Fitting an antibody Fv to a charged OB-fold surface

A surface crowded with acids and lysines poses a problem of charge placement: every polar group that a binder covers loses water and needs a suitable partner in return. The target here, an OB-fold nucleic acid binding protein (tRNA/helicase-type) from Aminobacterium, presented such a surface across a helix and neighboring strands and loops.

Target sequence: MIENTVKISGRLHFIEGVQEQISRMGKYVAFSVRQDTPWEDGSIRHDFLLMRAFDSDIKEWLRDKEEGTPVRIEGKIRSSAGSGEMYVQVEKIEKITIC

Starting Fv: VH: EVQLQESGPSLVKPSQTLSLTCSVTGDSITSDRWSWIRKFPGNKLEYMGYISFDGDTEYHPSLKSRISITRDTSKNQHYLQLSSVTTEDTATYYCANGNGSYWGEGTLVTVSA VL: DIVLTQSPATLSVTPGDSVSLSCRASQSIQDALHWYQQKSHESPRLLIKYAKRLESGIPSRFSGSGSGTDFTLSINSVETEDFGMYFCQQGYQKLRTFGGGTKLEIK

In silico complex, binder last:
């Protein structure tokens, strides 16, 4: 059995809205999860982790979510067939509360 | 625009395998998750399981020793097999897409000697 | 395993009445609760997604509320075409679960 599981939290960052794109695997919505890490010099490191949602529930869930919404994601790491670019295939997404 | 149609035998004998086909038109089955649901006499619905756009499956725990959901992407079809059926498997069987927006018409399958 | 409990099992009303149907989840499912209507000899019809989102083509007399574990489907001024079965479904997990249903029938 191949192990490929990712758990990520951060804030939603929409690249160009929630438009569907087409791949050899199917139709998906591309977006990212932004993680901001304070650096020792006071600056902020921004990581934008690429996501693809193929599941119709997840695509529909995303349609009314705002930029910066805090989320938790579970998924798998994949590479794009064309470019080899790595992304997370989103399997589960939920809004989280930050206290 | 997306349409689903169940097909298969309406009568199956106990201990046999129930085999159904869901034919999808208007979209590729690689664009979504696809589910099988059944409705028992008495108006109870049971979610049997699904096949993801990439072929992964998950099944209702009470069925997972007897159920198989498969697909043929070239025919744009997915299939239900339920082995070792009993009269308690008599139900109307539906296929549906992942978010529940599209359902087939359903097909009544009767398990009887 | 997420269990959905619907109440009441049967609701007898006269057209024009306003009604509320309850669905309770055994654990929090956030807003991932969907409502279906099923009339005799028809396939289930999606009414509301994510607790509150009315599906296109569904009359505005239908509305949904709730989050977490307690959810309600409301029908304001029931019409004769509304009689039938109503099911809630949790969409929190890919492996869905349905409630036991509420039958809405004419008094």
């Amino acid at each position: 059995m191949i192990e490929n599981t990712v758990k990520i939290s951060g804030r939603l960052h929409f690249i160009e809205g929630v438009q569907e794109q087409i791949s050899r695997m199917g139709k998906y919505v591309a977006f990212s999860v932004r993680q901001d890490t304070p650096w020792e010099d006071g600056s902020i490191r921004h990581d934008f982790l690429l996501m693809r949602a193929f599941d119709s529930d997840i695509k529909e869930w995303l349609r009314d979510k705002e930029e910066g919404t805090p989320v938790r994601i579970e998924g798998k790491i994949r590479s794009s067939a064309g470019s080899g670019e790595m992304y997370v295939q989103v399997e589960k997404i939920e809004k989280i509360t930050i206290c | 625009e997306v349409q689903l149609q169940e097909s298969g035998p309406s009568l199956v004998k106990p201990s046999q395998t129930l085999s159904l086909t869901c034919s999808v038109t208007g979209d590729s089955i690689t664009s979504d998750r696809w589910s099988w649901i059944r409705k028992f006499p008495g108006n109870k619905l049971e979610y049997m399981g699904y096949i993801s756009f990439d072929g992964d499956t998950e099944y209702h725990p009470s069925l997972k020793s007897r159920i198989s959901i498969t697909r043929d992407t070239s025919k744009n079809q997915h299939y239900l097999q339920l082995s070792s059926v009993t009269t308690e498997d008599t139900a109307t069987y539906y296929c549906a897409n992942g978010n529940g927006s599209y359902w087939g018409e359903g097909t009544l399958v009767t398990v009887s000697a | 395993d997420i269990v959905l409990t619907q109440s009441p099992a049967t609701l007898s009303v006269t057209p024009g009445d306003s009604v509320s149907l309850s669905c309770r989840a055994s654990q929090s499912i956030q807003d991932a609760l969907h409502w279906y209507q099923q009339k005799s000899h028809e396939s289930p019809r999606l009414l509301i997604k994510y607790a509150k989102r009315l599906e296109s083509g569904i009359p505005s007399r239908f509305s949904g509320s709730g989050s977490g574990t307690d959810f309600t489907l409301s029908i304001n001024s029931v019409e004769t075409e509304d009689f039938g079965m109503y099911f809630c479904q949790q969409g929190y997990q890919k492996l869905r679960t349905f409630g036991g249903g509420t039958k809405l029938e004419i008094k």

All structures and binding effects described here were computed, and none was measured. HC and LC mark the binder's heavy and light chains, and residues without either label belong to the target. Numbering is sequential along each chain. Each mutant was compared with the parent, the best design up to that point.

1. LC Q30Y sent predicted binding sharply downward. In CDR-L1, the glutamine had hydrogen-bonded to the backbone of Lys95. The mutant could not be placed reliably on the target, so poor accommodation of the bulky ring was only a possible explanation.

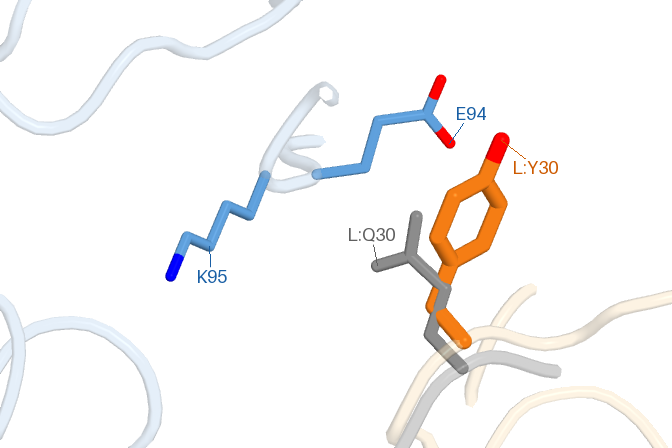
LC Q30Y near Glu94 and Lys95, with the old side chain in gray, the new one in orange and target residues in blue. Dashes in these pictures mark polar contacts in a single prediction; the discussion ignores those that don't recur across predictions.

2. In terms of predicted binding, LC R53L was neither a gain nor a loss, and the parent was retained. The CDR-L2 arginine had bonded to the Glu60 backbone and paired with Asp64, but lay near the positive Lys65. Leucine only grazed Asp64. Relief from repulsion may have offset the lost attractions.

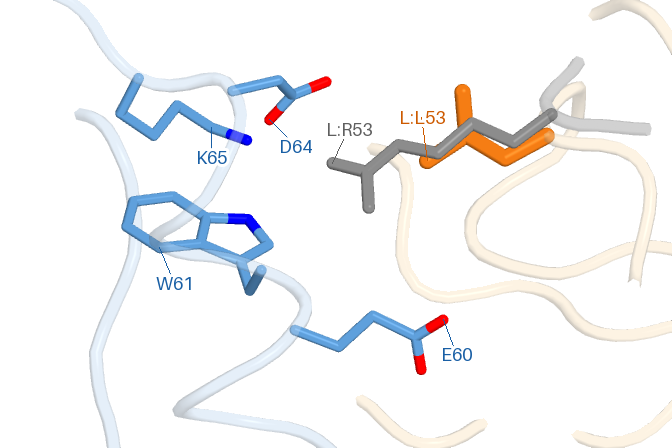
LC R53L with Glu60, Trp61, Asp64 and Lys65.

3. Computed affinity following LC G91H turned out higher, and this mutant became the parent. The CDR-L3 glycine had made no steady contact, whereas histidine lay against Asp57 and hydrogen-bonded to it. HC Arg33 gave up its salt bridge to that acid, and HC Thr30 gained a bond to the Met25 backbone. Filling space beside Asp57 with a polar ring probably supplied the benefit.

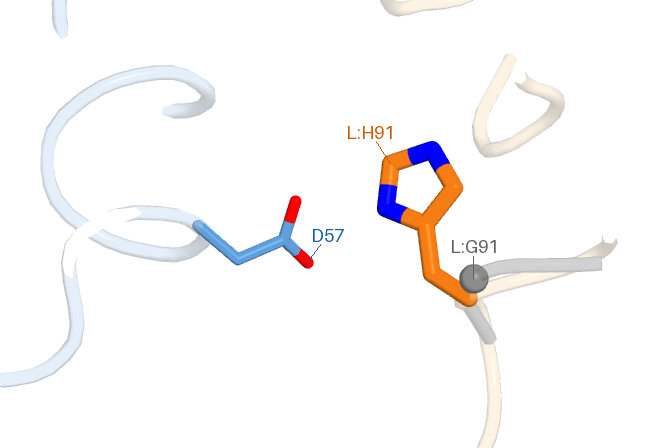
LC G91H beside Asp57.

4. HC D56L with LC Q30N moved predicted binding downward, and neither was kept. Leucine in CDR-H2 abandoned the aspartate's salt bridge to Lys76, and HC Asp54 also lost its bridge to that lysine. The asparagine, one carbon shorter than glutamine, bonded to Glu94 instead of the Lys95 backbone. Either replacement could have been responsible.

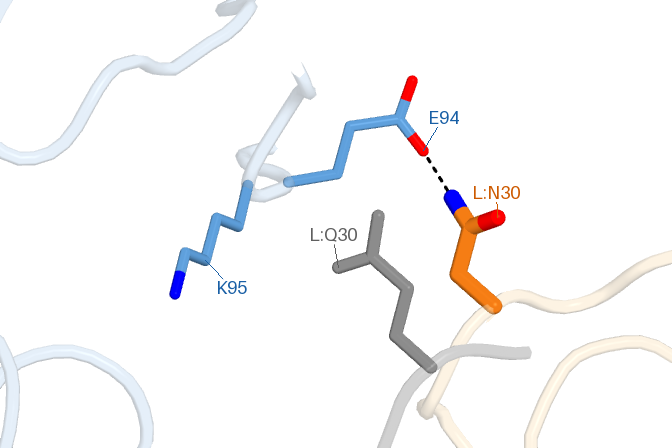
LC Q30N with Glu94 and Lys95.

5. For modelled binding, HC R33H with HC D56Q was a step backward from the parent. Histidine in CDR-H1 still touched Asp55 but lacked the arginine's salt bridge, while glutamine merely brushed Lys76 and Glu91. Removing ion pairs at both positions was a plausible cause, though their shares could not be separated.

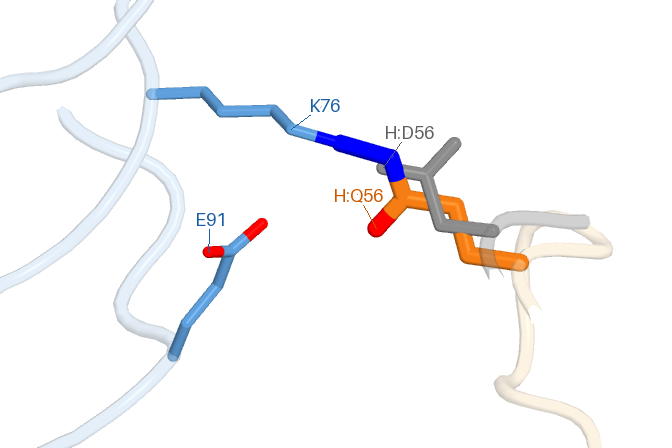
HC D56Q with Lys76 and Glu91.

6. Predicted affinity following HC D32V with LC R53K turned out far lower. In the parent, HC Asp32 hydrogen-bonded to the side chain and backbone of Ser56, and LC Arg53 paired with Glu60 and Asp64. Valine offered no polar side chain, and lysine kept the charge without arginine's broad bonding group. No dependable complex emerged to show which mattered.

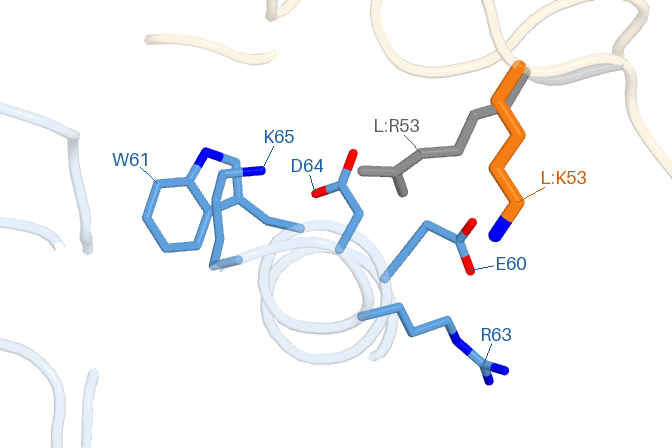
LC R53K laid onto the parent's pose, with Glu60, Trp61, Asp64 and Lys65.

7. For HC N97S, the direction of predicted binding was downward. This CDR-H3 asparagine had scarcely reached Ser56, and serine made no lasting contact, so direct interactions explained little. Losses elsewhere, including the bridge from HC Asp54 to Lys76, suggested that the asparagine helped position the binding loops.

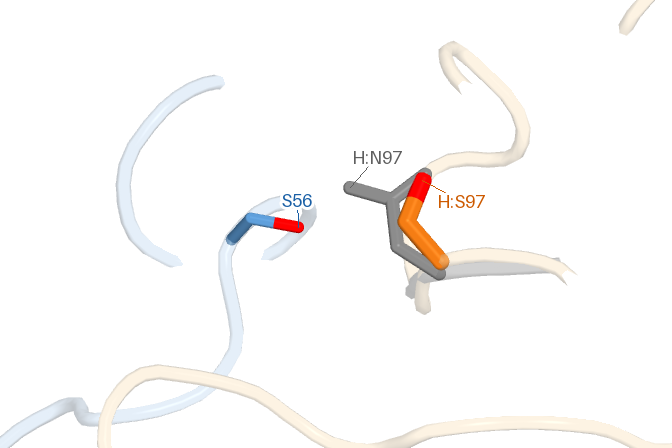
HC N97S near Ser56.

8. In terms of computed binding, HC F53Y was level with the parent and was not adopted. The CDR-H2 phenylalanine had rested against Phe54 and Gln89. Tyrosine kept those contacts, touched Asp55, and hydrogen-bonded to Gln89 and the Val90 backbone. The new bonds may only have repaid the cost of stripping water from the hydroxyl.

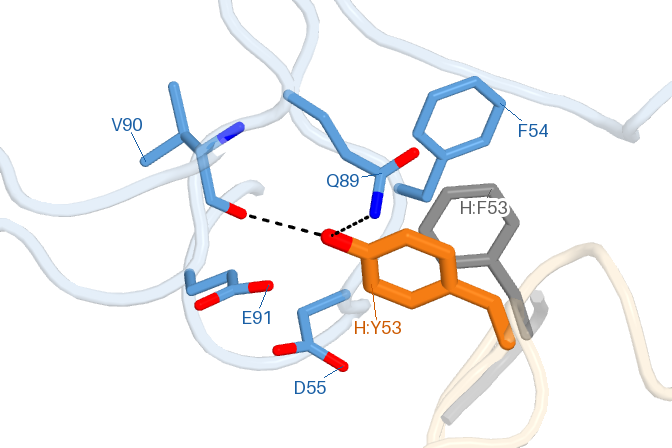
HC F53Y with Phe54, Asp55, Gln89 and Val90.

9. Expected affinity following HC D32H turned out far lower. No trustworthy binding geometry was obtained, but both mutants lacking this CDR-H1 aspartate had now fared very poorly. Its compact carboxylate was probably needed to hold Ser56 at the start of the helix, despite the like charge of nearby Asp55.

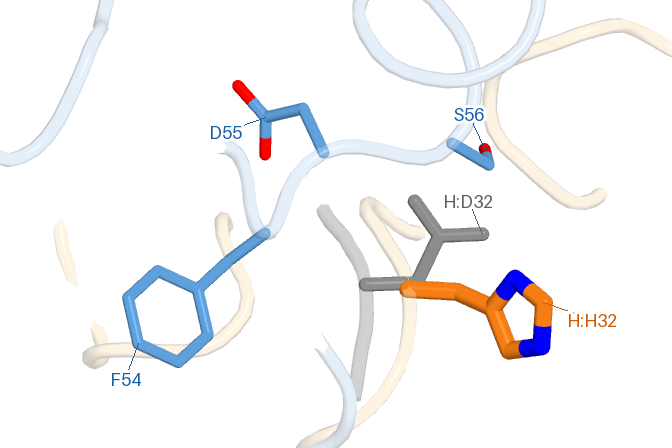
HC D32H with Phe54, Asp55 and Ser56.

10. HC R33F drove predicted binding steeply downward. Arginine had both lain against Asp55 and balanced its charge. The mutant's placement remained uncertain, but a nonpolar ring would presumably have covered this acid without compensating it.

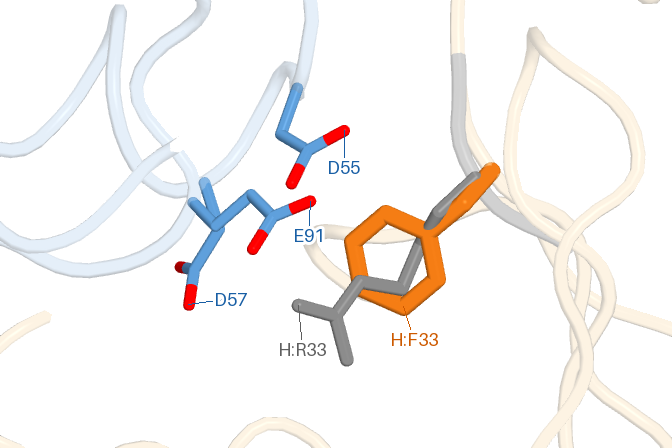
HC R33F with Asp55, Asp57 and Glu91.

11. In modelled binding, LC Q30L was a step back from the parent. Leucine leaned on Glu94 but could not reproduce glutamine's hydrogen bond to the Lys95 backbone. Together with the tyrosine and asparagine mutants, this suggested that both the amide and its reach mattered.

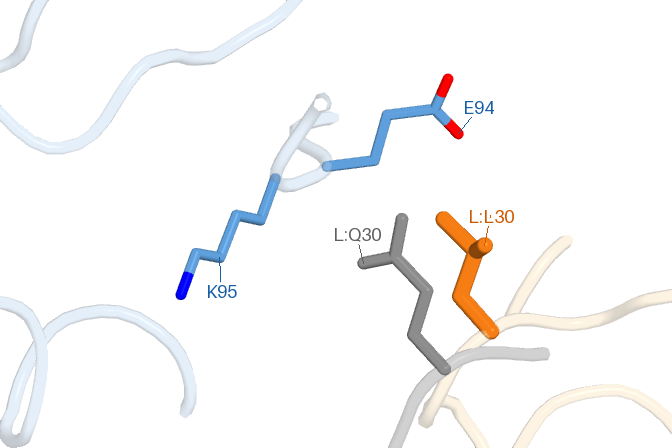
LC Q30L with Glu94 and Lys95.

12. Predicted affinity following LC K49N was essentially unchanged, so the parent stood. This framework position stayed in contact with Glu60 but lost its salt bridge. The ion pair may have been dispensable because LC Arg53 also engaged that acid.

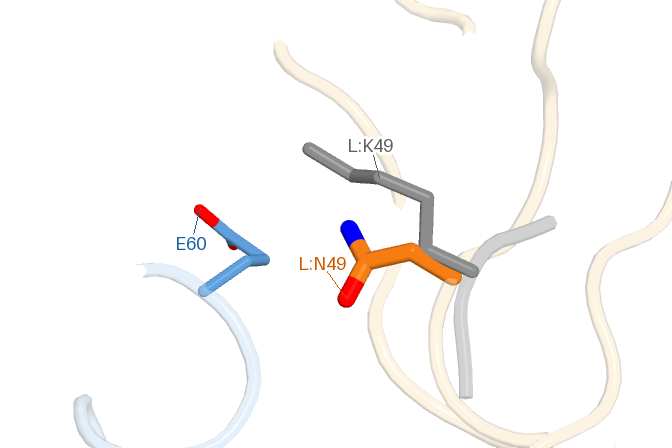
LC K49N beside Glu60.

13. HC T30S with LC A32M moved predicted binding upward, and both were carried forward. Serine in CDR-H1 lost threonine's bond to the Met25 backbone, and HC Asp27 lost its bridge to Lys27. In CDR-L1, methionine reached Trp61 and Glu94, where alanine had made no stable contact. This added packing seemed the likelier source of the gain, although neither replacement was tested alone.

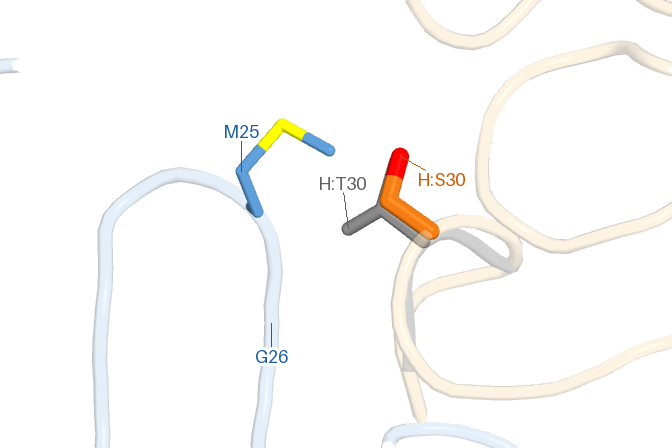
HC T30S with Met25 and Gly26.

14. In terms of predicted binding, HC R33Y was a step backward from the new parent. Tyrosine touched Asp55 without replacing the salt bridge, and LC Lys94 lost its pairing with Glu91. Every mutant with a ring at this position had fallen behind, pointing to a need for positive charge.

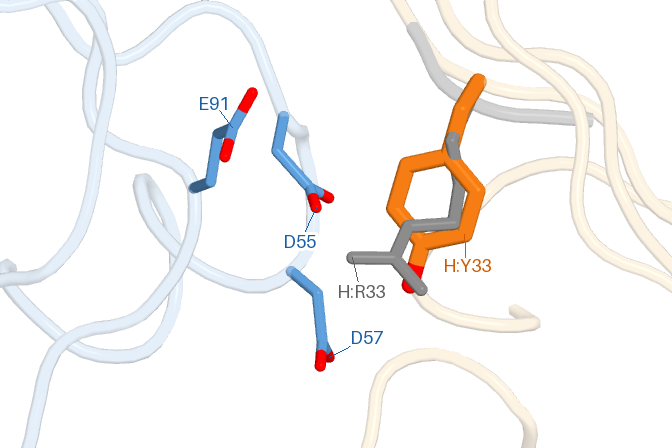
HC R33Y with Asp55, Asp57 and Glu91.

15. Computed affinity following HC D56R with LC R96Y turned out lower. The new arginine paired with Glu91 but put positive charge beside Lys76, the aspartate's former partner, while LC Lys94 lost its own bridge to Glu91. Tyrosine in CDR-L3 forfeited a salt bridge to Asp57. The ion pairs gained, including HC Arg33 with Asp57, apparently fell short, though neither replacement could be blamed alone.

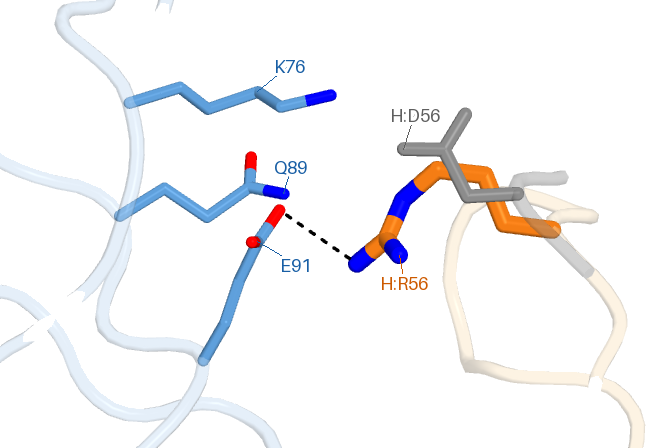
HC D56R with Lys76, Gln89 and Glu91.

16. HC F53H shifted predicted binding upward and entered the parent. Histidine preserved the ring contacts with Phe54 and Gln89 and added a hydrogen bond to Gln89, while HC Asp27 regained its bridge to Lys27. Tyrosine had also bonded to Gln89, without benefit in an earlier parent, so the smaller polar ring may simply have fitted better.

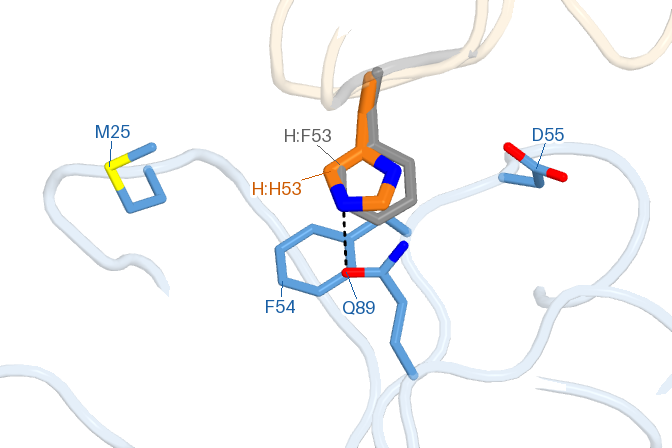
HC F53H with Met25, Phe54, Asp55 and Gln89.

17. In terms of modelled binding, LC Y50D was an improvement over the parent and was kept. The CDR-L2 tyrosine had bonded to Asp57 and rested against Glu60 and Trp61, whereas aspartate only skimmed Trp61. These local losses did not explain the gain. Elsewhere, LC His91 lost its hydrogen bond to Asp57, but LC Arg96 gained a bridge to Asp55, LC Tyr92 met Lys92, and LC Arg53 no longer lay close to Lys65. The benefit may therefore have been indirect.

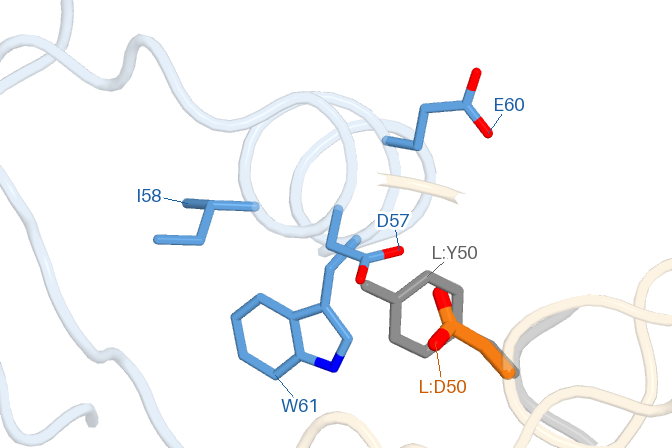
LC Y50D with Asp57, Ile58, Glu60 and Trp61.

The best design combined HC T30S and HC F53H with LC A32M, LC Y50D and LC G91H. It was predicted to bind far better than the starting Fv, with a confidently modelled interface.

Final Fv: VH: EVQLQESGPSLVKPSQTLSLTCSVTGDSISSDRWSWIRKFPGNKLEYMGYISHDGDTEYHPSLKSRISITRDTSKNQHYLQLSSVTTEDTATYYCANGNGSYWGEGTLVTVSA VL: DIVLTQSPATLSVTPGDSVSLSCRASQSIQDMLHWYQQKSHESPRLLIKDAKRLESGIPSRFSGSGSGTDFTLSINSVETEDFGMYFCQQHYQKLRTFGGGTKLEIK

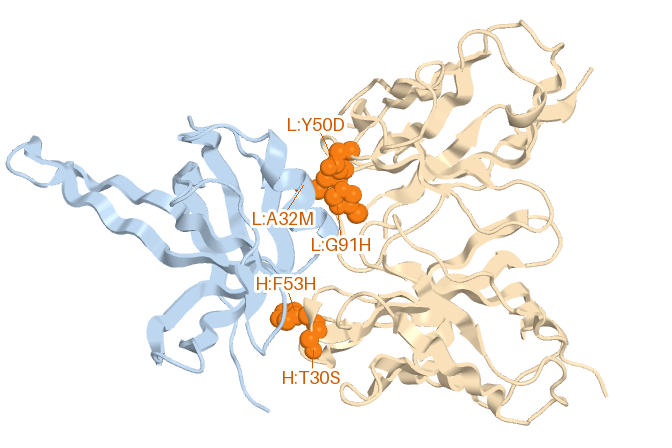
The final complex, with the target in pale blue, the binder in pale orange and side chains differing from the start as orange spheres.

Overall, the predictions favored matching charge patch by patch. HC Arg33 and LC Arg96 met the acidic Asp55 and Asp57 patch, HC Asp54 and HC Asp56 met the basic Lys76 and Arg78 patch, and LC Lys94 paired with Glu91. Hydrogen bonding called for a small carboxylate at HC 32, facing Ser56, and a long amide at LC 30, reaching the Lys95 backbone. Compact polar rings suited LC 91 and HC 53, and a flexible methionine at LC 32 probably helped against Trp61. Aspartate was preferred to tyrosine at LC 50, while the charges at LC 49 and LC 53 were individually dispensable. The predictions argued against rings at HC 33, replacing HC Asp32 or LC Gln30, and combinations that deprived Lys76 of its acidic partners.